Mutational analysis of an antibody Fv designed against a mite cystatin domain

The target is a cystatin domain-containing protein from the Pyroglyphidae, the family of house dust mites, and the sequence used may represent just one domain of it. The binder is an antibody Fv with a heavy chain (HC) and a light chain (LC), each numbered sequentially. All structures and outcomes described here are computed predictions, untested by experiment.

Target sequence: MSKPKQQDDHSKVGPICGGIAPESAEIDPNVREMVKKFQPKVEQKFGRKFQRFEPIKIRTQLVAGTNYFVKCHIGGDDYVHLRIYEPLPCMSKQPELIAIHPEMKKLNDPLDYFE

Starting design: VH: EVQLQQSGADLVKPGASVKLSCTASGFTITNFYIHWVKQRPEQGLEWIGRIFPAVNYIKYDPKFQGKATITTDTSSNTAYLQLSSLTSEDTAVYYCASTGKNTAYGLGYWGQGTSVTVSS VL: DIQMTQSPASLSASVGETVTITCRASGNIYKRLAWYQQKQGKSPQLLVYSASSLADGVPSRFSGSGSGTQYSLKINSLQPEDFGSYYCQHLDGDLATFGGGTKLEIK

Co-folded model of the target and the binder:
């Protein structure tokens, strides 16, 4: 049972809950739109405005909803990795940006699980 | 040693109900999707529905809405399929299955199946 | 709601041959597709998950491929134990749908 300091949050389930799918460049339009909504938060984390914010690769993990691990192109040779949790409809919660990988990534960096 | 152990064969009368069980060992069903699948004699696989037990999130194929009821008892690590108002069309083998730890978008673990025969 | 059309419904082949089974989805399923083998009187067994990932213990002569609405299972150099029924399945966190199946028989 998770014990976050704010509230219980099933979105923080590690890789032992379900398998993480292989990387895919095929991204559901609704998922793409969901990811794009987080651009301001990601820009704030890195302290810069991005030339673009385009999801190009994704991995998914079925939990109490879906964890998305997303590679976004932000311009030039720069990419960011994000973890986003989309709850099940019955949970009456909005998608949440769980983590932003602290390192700037390259196109060929693997999209692995991170906290 | 992951296993889904299903209840034994049932011979039932038309109009009755039956409740099938599927008990997991080697993993806890709470945070995994548990699916139910029907197969009539000499026919293909039909998806009935699935449940995510931690939040009791259940979906059915429309064909089985009103026929099937999926529940779980997480304390016994068991999923159930109840079939109501049985007819000869319900004579089939019923499987439970789970995505498992390392299989995204695939049912990696399957029970042995439970045969239900509806005698006319 | 996604419908899956699997072909062929039956297929005769000899040991050593290469066969391909196809599935077409009624809309883009984003590689959320599995392949199963079912031998007579047994439970289905997962062969391929996420369209192209081979399940543990599955021989490398099996391969899955495809994207969008078109997916295939290929079996190279058929062995006697490969005869049986094959099913594709689309599944996500919400719904699932099986293809109609392919019975693979010895020629």
């Amino acid at each position: 049972m998770s014990k976050p300091k704010q509230q219980d949050d099933h979105s923080k389930v590690g890789p032992i809950c379900g398998g993480i799918a292989p990387e895919s460049a095929e991204i559901d339009p609704n998922v793409r739109e969901m990811v794009k909504k987080f651009q301001p938060k990601v820009e704030q984390k890195f302290g810069r405005k991005f030339q673009r914010f385009e999801p190009i690769k994704i991995r998914t993990q079925l939990v109490a909803g879906t964890n998305y691990f997303v590679k976004c192109h932000i311009g030039g040779d720069d990419y960011v990795h994000l973890r986003i949790y989309e709850p099940l409809p019955c949970m009456s919660k909005q998608p949440e940006l769980i983590a932003i990988h602290p390192e700037m990534k390259k196109l060929n960096d693997p999209l692995d699980y991170f906290e | 040693e992951v296993q889904l152990q299903q209840s034994g064969a049932d011979l039932v009368k038309p109009g009755a109900s039956v409740k099938l069980s599927c008990t997991a060992s080697g993993f806890t069903i709470t945070n995994f999707y548990i699916h139910w699948v029907k197969q009539r004699p000499e026919q293909g696989l039909e998806w009935i529905g699935r449940i995510f037990p931690a939040v009791n999130y259940i979906k059915y194929d429309p064909k089985f809405q009103g026929k099937a009821t999926i529940t779980t008892d997480t304390s016994s690590n068991t999923a159930y399929l109840q079939l109501s108002s049985l007819t000869s069309e319900d004579t089939a083998v019923y499987y439970c299955a789970s995505t498992g730890k390392n299989t995204a978008y695939g049912l990696g673990y399957w029970g042995q199946g439970t045969s239900v025969t509806v005698s006319s | 709601d996604i419908q899956m059309t699997q072909s062929p419904a039956s297929l005769s082949a000899s040991v050593g041959e290469t066969v391909t089974i196809t599935c077409r989805a009624s809309g883009n399923i984003y590689k959320r597709l599995a392949w199963y083998q079912q031998k007579q009187g047994k439970s289905p067994q997962l062969l391929v998950y996420s369209a192209s990932s081979l399940a543990d213990g599955v021989p490398s002569r099996f391969s899955g491929s495809g994207s969008g609405t078109q997916y295939s299972l290929k079996i190279n150099s058929l062995q006697p134990e490969d005869f049986g029924s094959y099913y594709c399945q689309h599944l996500d966190g919400d719904l699932a749908t099986f293809g109609g199946g392919t019975k693979l028989e010895i020629k």

The site on the target comprises a loop running from P15 to D28, followed by P29; a strand and loop from T60 to Y68, which present the hydrophobic L62, V63 and A64; and a nonpolar patch formed by L88, P89 and C90. Below, binder residues carry an HC or LC label, and unlabelled residues belong to the target. Each variant is compared with the template, the best design up to that point.

The first variant is LC G93S + D94L, in CDR-L3. The glycine only grazes L62, and the aspartate has no steady contact with the target. Were the binder to take on both mutations, the predicted result would be an improvement in binding. LC L94 packs against P89, while LC S93 lies lightly against L62, G65, T66 and L88. Leucine plausibly suits the nonpolar proline ring better than a carboxylate does, although the two contributions cannot be separated. This variant becomes the template.

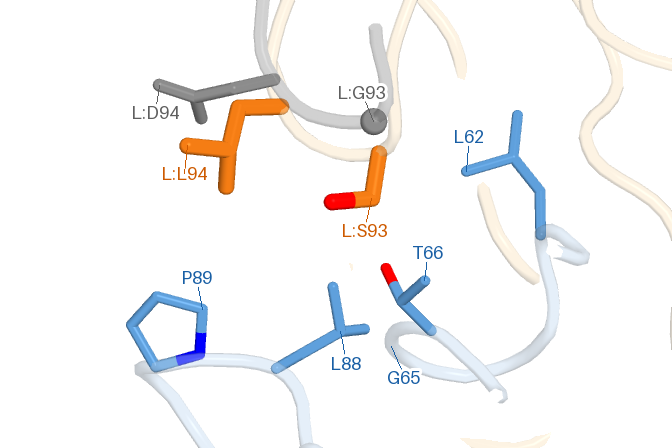
LC G93S + D94L with target L62, G65, T66, L88 and P89; in the close-ups, old side chains are gray, new ones orange and target residues blue. Dashes in these pictures mark polar contacts in a single prediction; the text counts only contacts that most of the models share.

In HC Y57F + T99M, the CDR-H2 tyrosine being replaced rests on L88 and C90, whereas the CDR-H3 threonine makes no consistent contact. The pair is expected to improve binding. HC F57 covers L88, P89 and C90, and HC M99 reaches L62, though HC Y105 stops packing on T60. Both mutations make the interface more hydrophobic, and either could account for the gain. Both are carried forward.

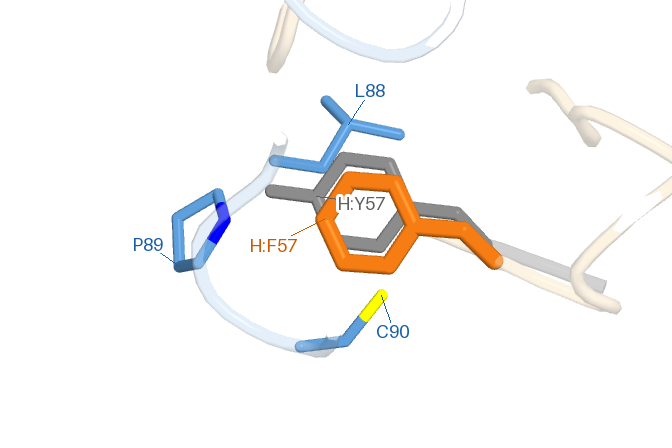
HC Y57F with target L88, P89 and C90.

LC Y30F + L94E alters a CDR-L1 tyrosine that lies against E26 and D28, together with the leucine on P89. There is reason to expect that it makes binding weaker. LC F30 spreads across E26, I27, D28 and P29, and HC F52 and HC Y105 pick up C17 and T60, respectively, but LC E94 only brushes P89. Putting an acid back beside the proline may outweigh the added packing, though loss of the tyrosine hydroxyl could also contribute. The template stands.

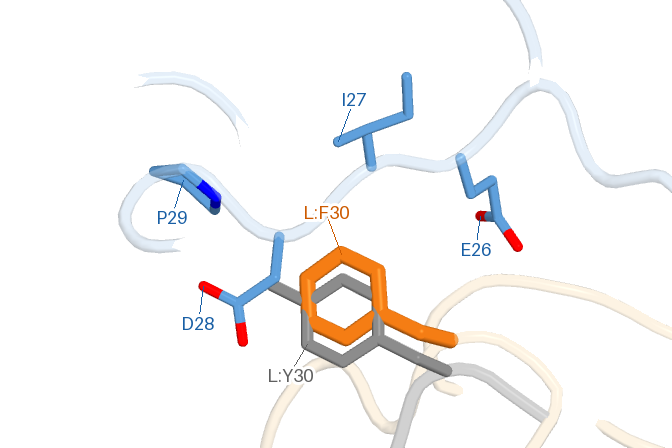
LC Y30F with target E26, I27, D28 and P29.

HC K101M + LC Y30H replaces a CDR-H3 lysine in light contact with P15 and I16, and again the tyrosine on E26 and D28. This variant is likely to bind far less avidly than the template. It yields no reliable model of the complex, so there are no new contacts to explain the loss or assign it to either mutation. Neither is kept.

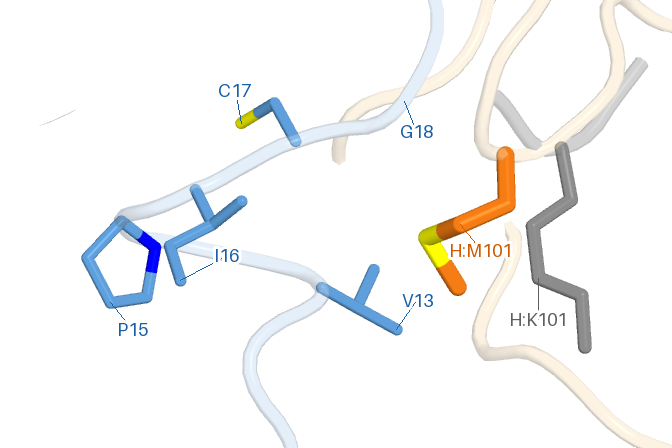
HC K101M with target V13, P15, I16, C17 and G18.

HC F32M changes a CDR-H1 phenylalanine that packs against I16 and C17. The mutation probably improves predicted binding. The methionine retains only C17, so the contacts do not explain the gain; a flexible side chain may simply fit beside this loop more easily than a rigid ring. HC M32 joins the template.

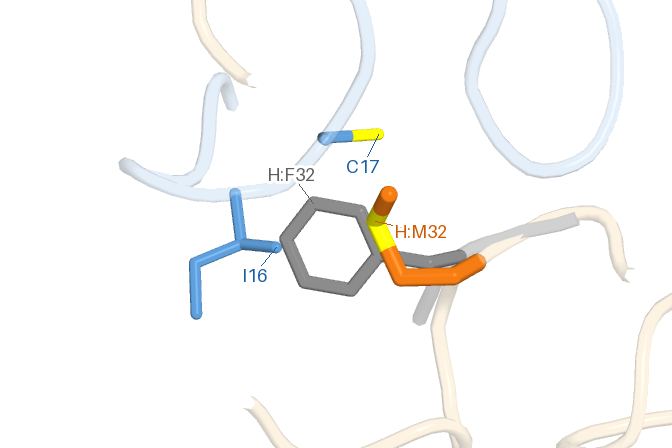
HC F32M with target I16 and C17.

HC F52Y adds a hydroxyl to the CDR-H2 ring that sits on V63, A64 and L88. Were the binder to adopt it, the modelled result would be a loss of binding. The tyrosine keeps V63 and A64 but gives up L88, while HC A104 gains I20. The hydroxyl seems poorly accommodated among these nonpolar side chains, and the phenylalanine stays.

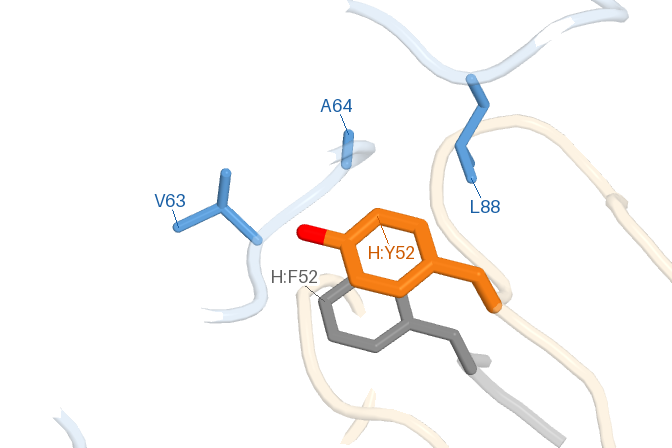
HC F52Y with target V63, A64 and L88.

LC D92V removes a CDR-L3 aspartate that has only marginal contact with L62. It is expected to weaken binding. The valine finds no steady partner on the target, although LC S50 gains packing on P22. The contacts offer little explanation, but the aspartate may help shape its own loop, which a branched nonpolar residue could disturb. The mutation is dropped.

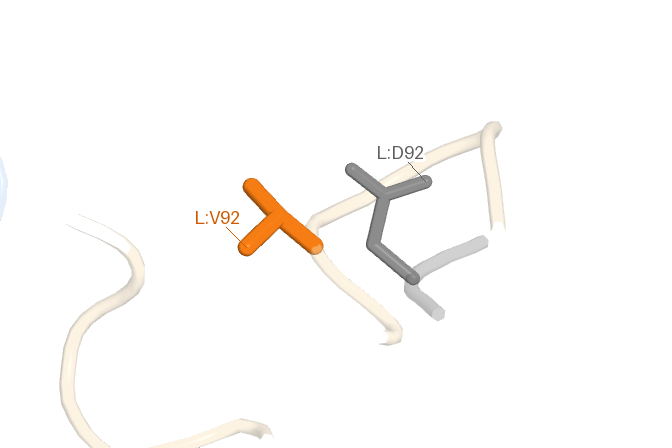
LC D92V, with no target residue near enough to be drawn.

HC F57L + G100N replaces the ring covering L88, P89 and C90, and a CDR-H3 glycine that skims C17, G18 and G19. There is reason to expect that the pair makes binding weaker. HC L57 touches L88 and M91 but leaves P89 and C90, and HC N100 makes only the glancing contacts the glycine did. HC F52 also loses L88, while HC Y105 regains T60. Leucine may cover this patch less well than a flat ring, though asparagine could also strain a loop that favors glycine. The template is unchanged.

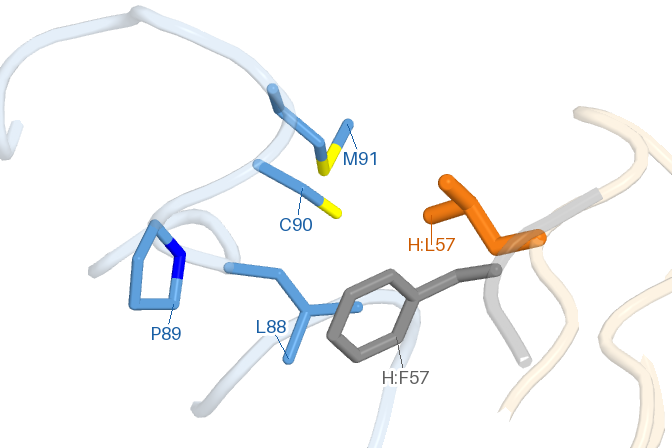
HC F57L with target L88, P89, C90 and M91.

HC Y33K + LC Y30D exchanges tyrosines for charged residues. HC Y33, in CDR-H1, packs on V63 and hydrogen-bonds to its backbone, and LC Y30 lies along E26, I27 and D28. The variant is likely to bind far less avidly than the template. No dependable binding pose emerges. A lysine against the hydrophobic loop and an aspartate facing acidic residues are both plausible causes, and neither is retained.

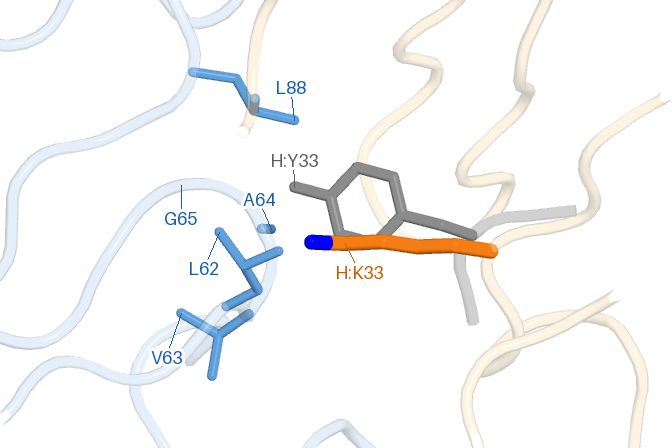
HC Y33K, with the variant laid onto the earlier design's pose, shown with target L62, V63, A64, G65 and L88.

HC Y105W enlarges a CDR-H3 residue that packs on A21 and L62 and forms a hydrogen bond with T60. In the model, it probably improves binding. The tryptophan preserves the hydrogen bond and packs on T60 and L62, no longer on A21. Nearby, HC Y33 gains L62 and a hydrogen bond to the G65 backbone, and HC M99 gains G18, while HC F52 loses V63. The indole appears to lay a broader face on the strand while still offering a polar group to T60. It enters the template.

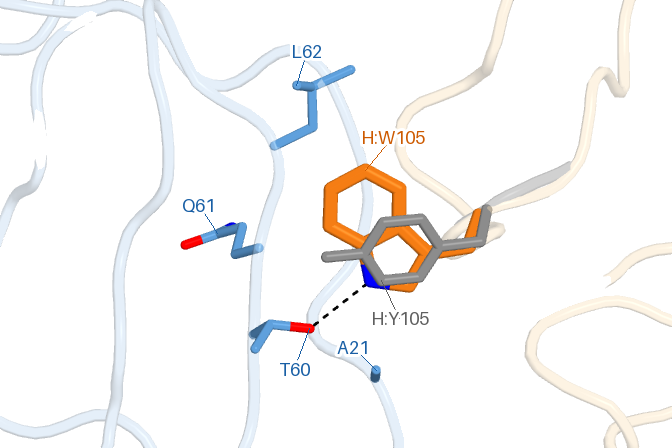
HC Y105W with target A21, T60, Q61 and L62.

HC F52N + K101V replaces the phenylalanine, now on C17, A64 and L88, and the lysine, whose backbone now hydrogen-bonds to that of G19. Were the binder to take on this pair, the predicted result would be a large loss of binding. The complex can no longer be modelled with confidence. Asparagine presumably cannot replace the ring's hydrophobic packing, and a β-branched valine might distort the backbone pairing, but their effects are not separable. Both are discarded.

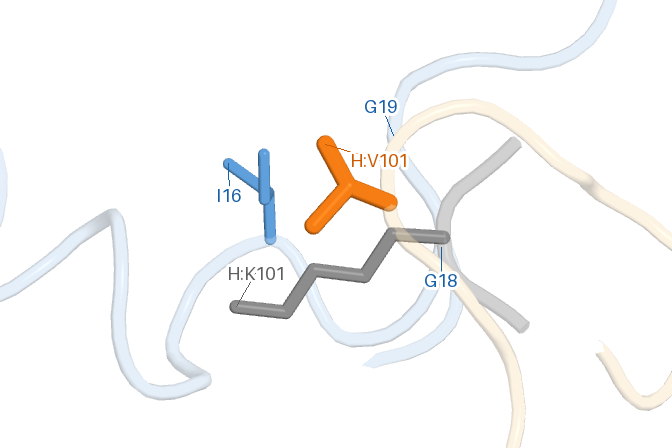
HC K101V with target I16, G18 and G19.

HC F57Y returns the ring on L88, P89 and C90 to its original tyrosine. It is expected to leave binding essentially as is. The tyrosine covers the same residues, and HC K101 gains packing on I16. The hydroxyl thus seems unimportant here, which suggests that HC T99M supplied the earlier gain from HC Y57F + T99M. The template keeps phenylalanine.

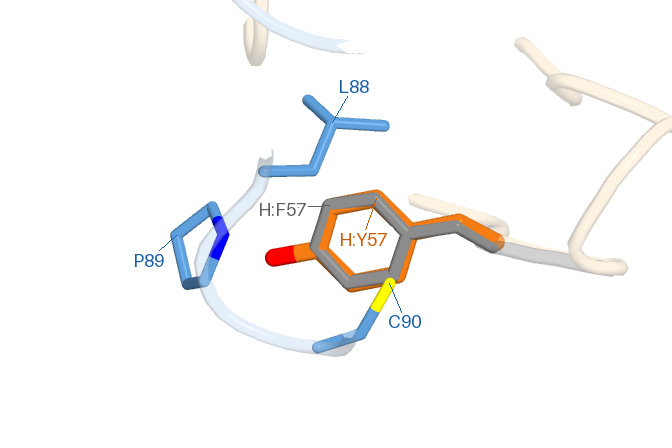
HC F57Y with target L88, P89 and C90.

LC R32F replaces a CDR-L1 arginine in loose contact with T60, T66 and Y68. There is reason to expect that binding becomes neither stronger nor weaker. The phenylalanine packs on T60, and new contacts join HC W105 to Q61, LC Y30 to P29 and LC K31 to E26. The extra packing may merely offset whatever the arginine provides, and the mutation is not adopted.

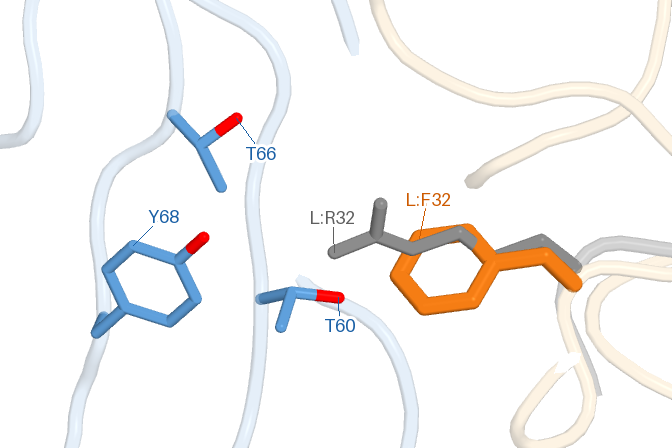
LC R32F with target T60, T66 and Y68.

LC Y30R + S53N changes the tyrosine on E26, I27 and D28, and a CDR-L2 serine at the fringe of P22. This variant is likely to bind far less avidly than the template. LC R30 packs on E26 and D28 and forms a salt bridge with D28, but loses I27; LC N53 remains at the fringe of P22. An exposed salt bridge may be a poor substitute for aromatic packing, although the asparagine cannot be excluded as a cause. The template is retained.

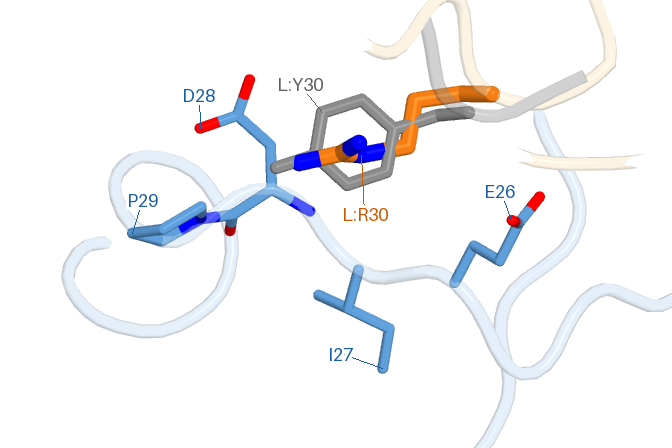
LC Y30R with target E26, I27, D28 and P29.

The best design overall therefore carries HC F32M + Y57F + T99M + Y105W and LC G93S + D94L. It is predicted to bind far better than the starting design, with a confidently modelled interface.

Final design: VH: EVQLQQSGADLVKPGASVKLSCTASGFTITNMYIHWVKQRPEQGLEWIGRIFPAVNFIKYDPKFQGKATITTDTSSNTAYLQLSSLTSEDTAVYYCASMGKNTAWGLGYWGQGTSVTVSS VL: DIQMTQSPASLSASVGETVTITCRASGNIYKRLAWYQQKQGKSPQLLVYSASSLADGVPSRFSGSGSGTQYSLKINSLQPEDFGSYYCQHLDSLLATFGGGTKLEIK

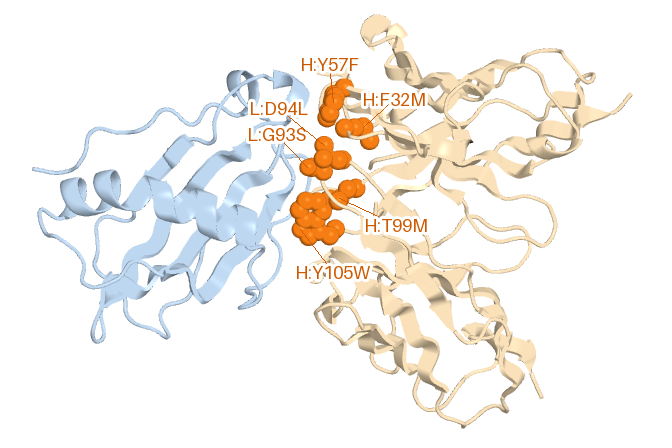
The whole final complex, with the target pale blue, the binder pale orange and side chains that differ from the start shown as orange spheres.

The predictions favor a binder that covers this target's nonpolar surfaces and hydrogen-bonds to its exposed backbone. Around L62, they favor tryptophan at HC 105, bonded to T60, methionine at HC 99, and tyrosine at HC 33, bonded to the V63 and G65 backbone. The L88 to C90 patch is best served by phenylalanine at HC 52, either phenylalanine or tyrosine at HC 57, and leucine at LC 94. Along the long loop, the preferred arrangement has methionine at HC 32, the backbones of HC K101 and HC T103 paired with G19, and tyrosine at LC 30 over E26 to D28. Every variant replacing LC Y30 or HC K101 fares worse, though always with another mutation present.

The predictions argue against a hydroxyl at HC 52 and valine at LC 92 and, less directly, against charged or small polar residues in place of the interface aromatics, or an acid beside P89. Added contacts alone, even a complementary salt bridge, do not ensure better predicted binding.